# Mutating a minibinder against a DJ-1/PfpI family protein

The target is a DJ-1/PfpI family protein from Enterobacterales.

Target sequence: MIHNITILAVPDVQLLDVSGPLDVFAEANRILHRQVYSLSVMSTGSDIITSSSGVRLMADVILSDTTSHSADTFLVAGAPDAHSHTLSEQECSAIIEMCHRSQRYGSVCTGALLLACLLIRSPNQLI

Starting binder: SLELHFRVLARRQVGSTTVLLVREKATGRYGVVGYDSRADDIAGALAFLYVDADVEDPEELFRQAVEAVKAAA

Every structure and binding effect here is predicted by computer rather than measured.

## Round 1: G44E + L49F + A53R

Consider G44E + L49F + A53R. Predicted affinity falls far below that of the starting binder, which remains the baseline. F49 keeps leucine's hydrogen bonds to target S107 and extends its packing from target Y105 and L115 to L119 and I120. E44 settles against target H83, and R53 retains alanine's contacts with target Q103. These contacts do not explain the loss.

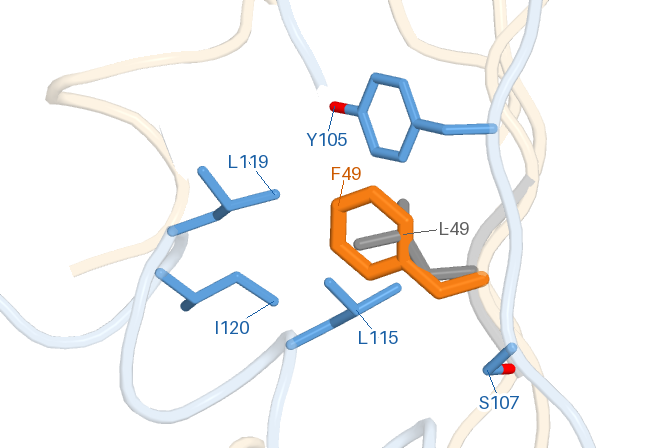
L49F with target Y105, S107, L115, L119 and I120, with the old side chain gray, the new one orange and target residues blue. Each close-up shows one of several predicted models, with close polar atoms joined by dashes; the text goes by what most predictions agree on, which may be fewer bonds.

## Round 2: D54N

The D54N variant's predicted affinity stays about level with the baseline, and the mutation is not kept. Neutralizing this loop residue preserves its hydrogen bond to target Q103 but removes its packing there and its salt bridge to target R104. That bridge appears dispensable, perhaps because binder Y50 now leans on R104.

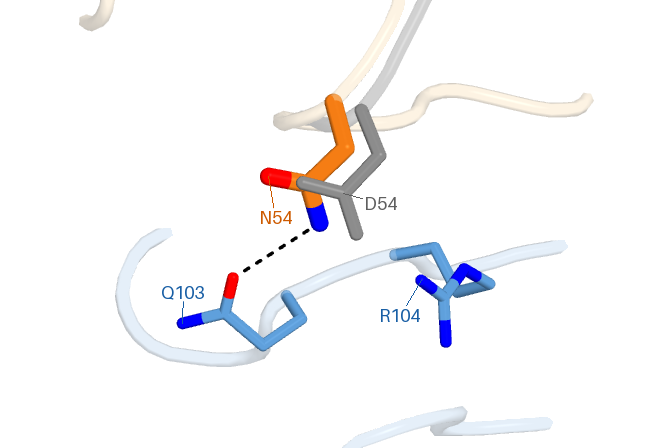
D54N with target Q103 and R104.

## Round 3: S1T + A45D + V51M

Variant S1T + A45D + V51M is predicted to be strongly affinity-lowering and is dropped. T1 loses serine's backbone hydrogen bond to target I120, and binder A26 leaves target H100. M51 preserves valine's contacts with target Y105. D45 places a charge near hydrophobic target L113, another possible cost.

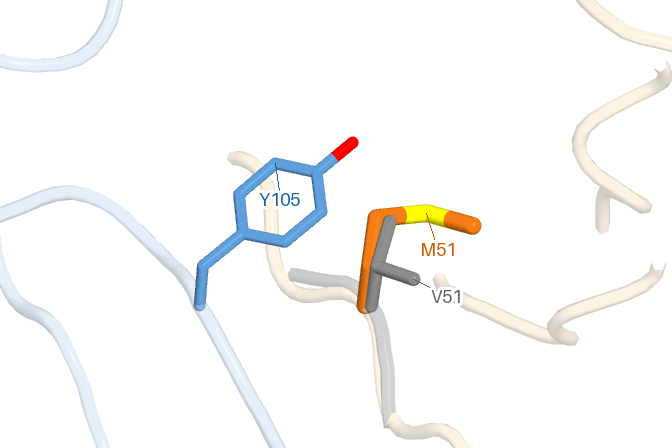
V51M with target Y105.

## Round 4: L46W + L49T + V51Y

Here L46W + L49T + V51Y sharply lowers predicted binding, so the baseline stands. The original side chains cover a largely hydrophobic target surface: Y105, A112, L115, A116 and I120. Two bulky rings and a small polar residue may fit it poorly, but the variant cannot be placed reliably.

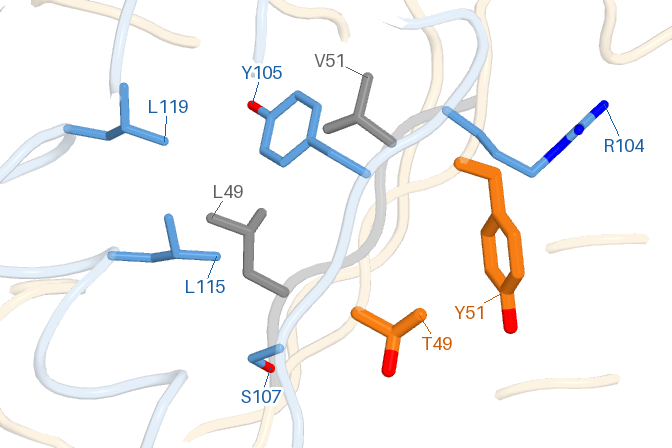
L49T + V51Y laid onto the earlier pose, with target R104, Y105, S107, L115 and L119.

## Round 5: A26K + D41L + D54Q

Where A26K + D41L + D54Q is made, modelled affinity drops steeply, and nothing is kept. K26 gains a salt bridge to target E97, but L41 loses one to target R121, and Q54 only hydrogen-bonds to target R104. Removing two acids that face arginines may outweigh the new pairing.

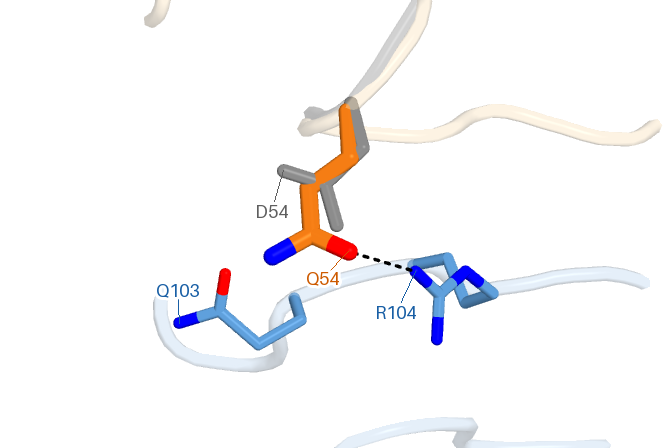
D54Q with target Q103 and R104.

## Round 6: S1N

Consider S1N. Predicted affinity is lowered, and the baseline stays. The binder's first residue loses its backbone hydrogen bond to target I120 and finds no lasting replacement. Threonine also lost this bond, suggesting that serine helps position the terminal backbone.

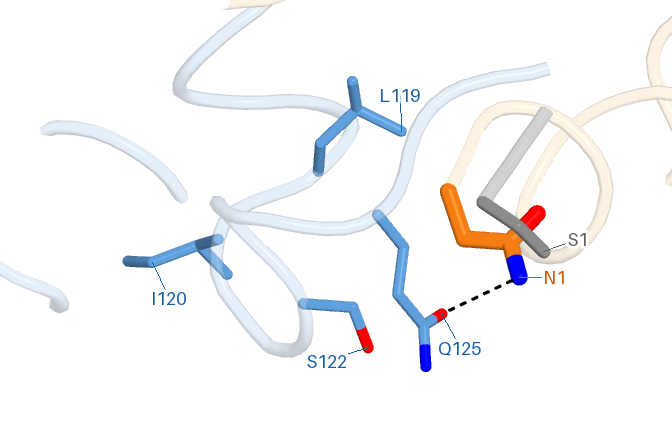
S1N with target L119, I120, S122 and Q125.

## Round 7: F6L + D41M + L49Y

The F6L + D41M + L49Y variant's computed affinity sinks far below the baseline, and it is discarded. No dependable pose emerges, so explanations are tentative. M41 cannot reproduce the salt bridge to target R121, and Y49 may push a polar hydroxyl toward target L115. The original F6 only grazes the target.

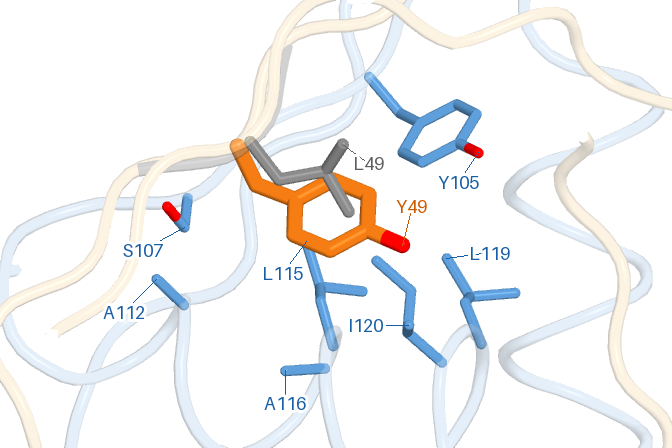
L49Y with target Y105, S107, A112, L115, A116, L119 and I120.

## Round 8: G44Q + Y50W + D52Y

Variant G44Q + Y50W + D52Y is modelled as affinity-lowering and is not retained. W50 gains packing against target L75, Y105 and G106, while Q44 remains peripheral. Y52 still rests on target R104 but lacks aspartate's charge, and binder D54 also loses its bridge there. Losing both acidic partners of R104 may cost more than the tryptophan adds.

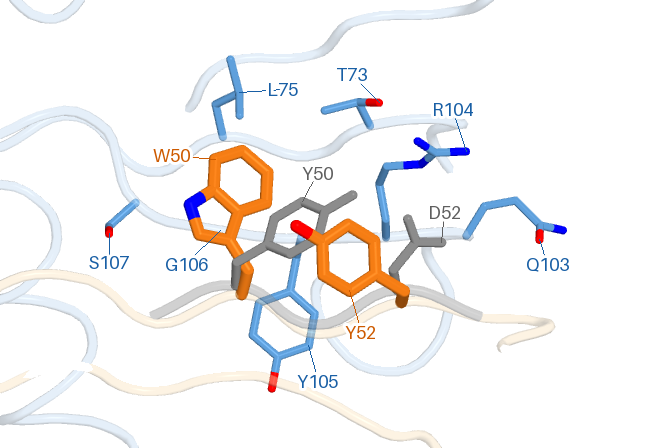
Y50W + D52Y with target residues including L75, R104, Y105 and G106.

## Round 9: R29W + G44E + D54N

Here R29W + G44E + D54N raises predicted binding and becomes the baseline. On the binder's third strand, W29 gives up arginine's hydrogen bonds to the backbone of target C99 and S102 but still lies against target H100 and Y105. A broad indole plausibly suits these rings. E44 meets target H83, binder E24 gains a hydrogen bond to target H100, and binder F6 engages target L119, though some other packing on H100 and Y105 disappears. D54N alone was neutral, which points toward W29 or E44 without separating them.

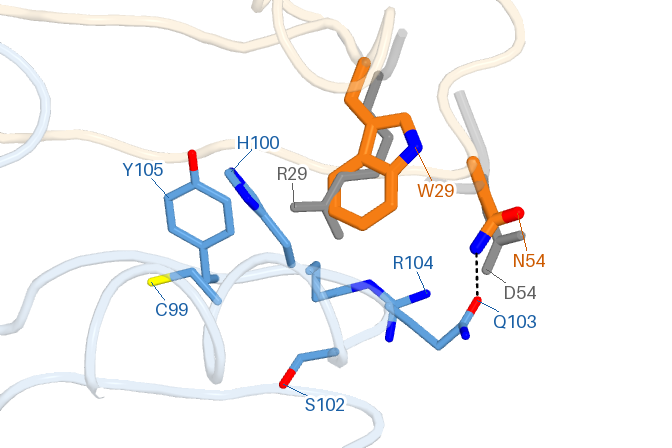
R29W + D54N with target C99, H100, S102, Q103, R104 and Y105.

## Round 10: L49F

Where L49F is made alone, predicted affinity plunges, so leucine stays. F49 keeps the hydrogen bonds to target S107 and reaches beyond target L115 to L119, while binder F6 loses its own contact with L119. The larger ring may crowd the interface, which could also account for round 1.

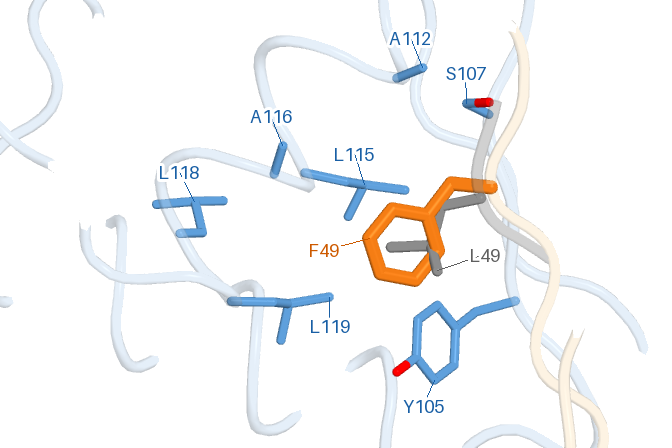
L49F with target residues including S107, L115 and L119.

## Round 11: L4M

Consider L4M. Predicted affinity is raised, and the mutation joins the baseline. In the binder's opening loop, L4 only brushes target S122 and P123, and M4 has no persistent target contact. Binder F6 moves from target L119 to I120, so the benefit may be indirect.

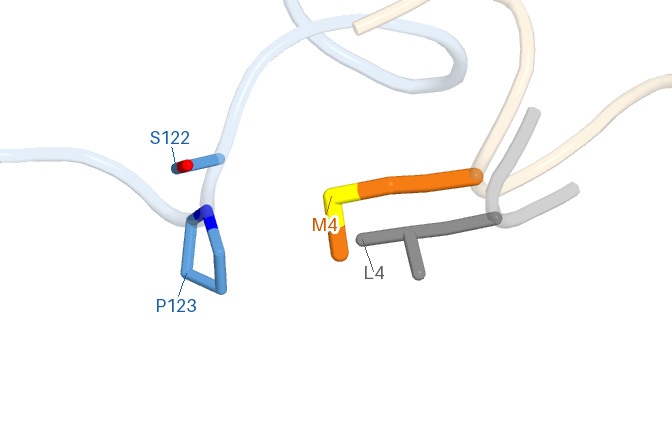
L4M with target S122 and P123.

## Round 12: A26E + A43M + V51P

The A26E + A43M + V51P variant's expected affinity sinks far below the baseline, and it is set aside with no reliable pose. V51 pairs its backbone with target Y105, and proline, lacking an amide hydrogen, probably disrupts that strand pairing. The larger residues at 26 and 43, beside target H100 and R121, may also contribute.

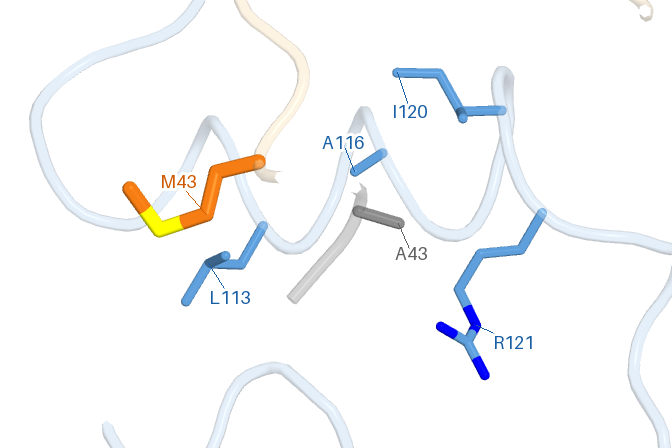
A43M laid onto the earlier pose, with target L113, A116, I120 and R121.

## Round 13: A43G + L46Q + D52E

Variant A43G + L46Q + D52E is predicted to be strongly affinity-lowering and is dropped. Polar Q46 abandons leucine's patch on target A112, A116 and I120, and G43 leaves target R121, while E52 preserves the bridge to target R104. The pose shifts, and binder S1, L2 and H5 lose contacts at target L119 and I120. L46 may therefore be a hydrophobic anchor.

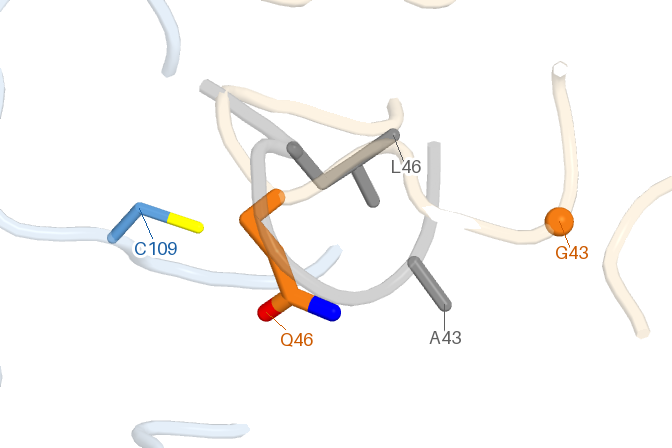
L46Q + A43G with target C109, the old binder laid onto the new pose.

## Round 14: H5N + A45G + A47L

Here H5N + A45G + A47L raises computed binding, and all three enter the baseline. N5 keeps histidine's hydrogen bond to the backbone of target L119 but sheds its packing. G45 makes no stable contact, and L47, like alanine, only skims target S107, C109 and A112. The contacts leave the gain unexplained, though glycine might relax the loop.

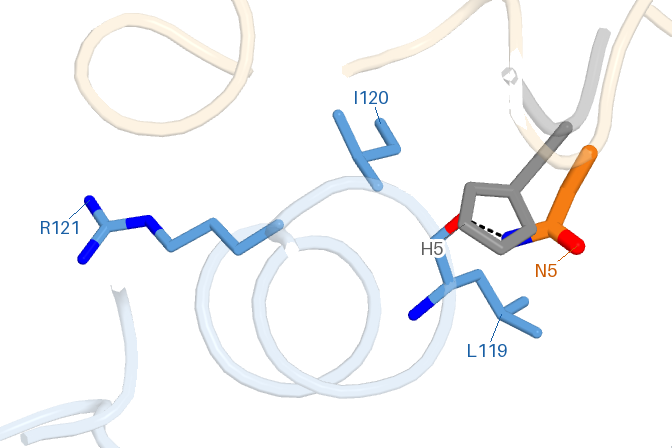
H5N with target L119, I120 and R121.

## Round 15: E24D + T27V + Y50F

Where E24D + T27V + Y50F is made, predicted affinity falls steeply, and the baseline holds. The shorter D24 still hydrogen-bonds to target H100 and Y105 but no longer packs against H100. V27 touches H100 without threonine's hydroxyl, and F50 moves from target R104 to G106. Any of these conservative-looking changes could be responsible.

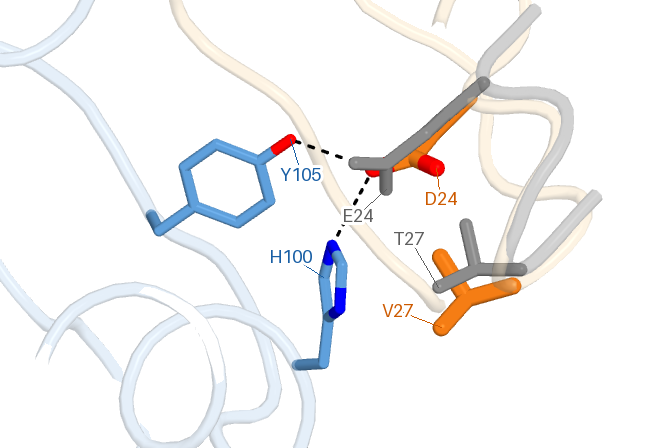
E24D + T27V with target H100 and Y105.

## Round 16: S1G + L47V + V51F

Consider S1G + L47V + V51F. Modelled affinity is greatly lowered, and nothing is kept. G1 loses the backbone bond to target I120, as the other replacements for serine did, and binder A43 leaves target R121. V47 stays marginal, while F51 adds bulk at target Y105 without gaining partners.

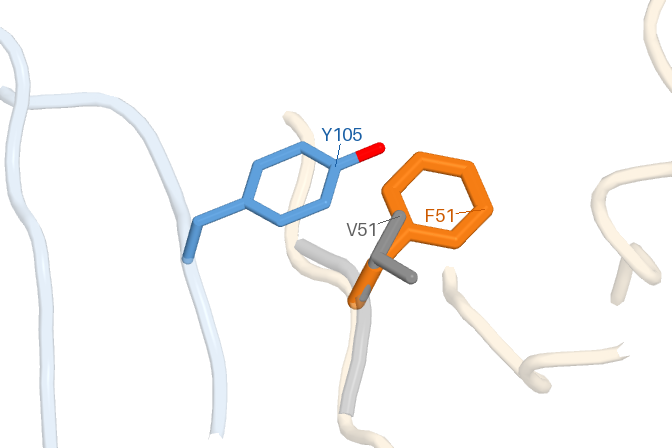
V51F with target Y105.

## Round 17: D41N + L47K + Y50L

The D41N + L47K + Y50L variant's predicted affinity sinks far below the baseline, and it is discarded. Position 41 is by now disengaged with either residue, and L50 still meets target R104. K47 gains a backbone bond to target C109, but the binder shifts, and its S1, A43 and L46 lose contacts with target I120, R121 and A116, respectively. Those losses probably outweigh the new bond.

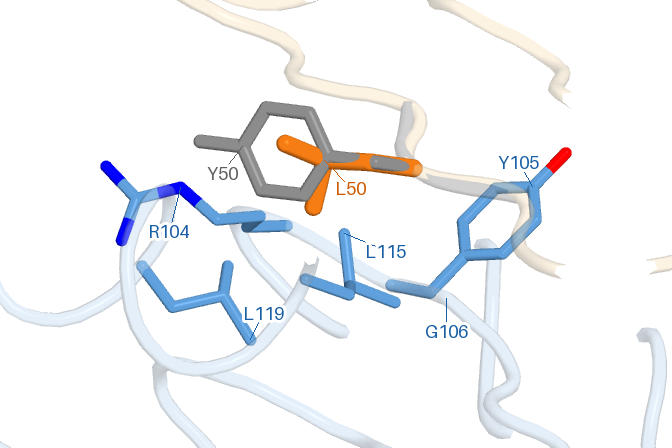
Y50L with target R104, Y105, G106, L115 and L119, the old binder laid onto the new pose.

## The best design

The round 14 design is best overall and is predicted to bind far better than the start. It carries L4M + H5N + R29W + G44E + A45G + A47L + D54N.

Final binder: SLEMNFRVLARRQVGSTTVLLVREKATGWYGVVGYDSRADDIAEGLLFLYVDANVEDPEELFRQAVEAVKAAA

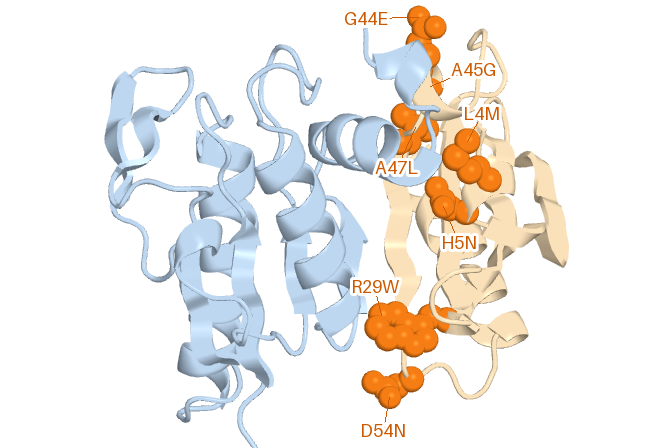
The final complex, with the target pale blue, the binder pale orange and the changed side chains as orange spheres.

## What this target wants

The predictions favor a binder whose residues 49, 51 and 53 pair their backbones with target S107, Y105 and Q103. Moderate aliphatic side chains suit this region, with binder L46 and L49 against the target's hydrophobic helix and V51 against target Y105.

Around that core, the favored design sets W29, E24 and T27 against target H100, and Y50 and acidic D52 against target R104, while position 54 can be a neutral amide. Binder S1 and N5 hydrogen-bond to the helix's end, L2 covers target I120, and methionine is preferred at position 4.

The clearest things to avoid are phenylalanine at 49 and asparagine at 1, each tested alone. Combined mutations also argue, less firmly, against proline or larger residues at 51, polar or bulky residues at 46, and leaving target R104 without an acidic partner.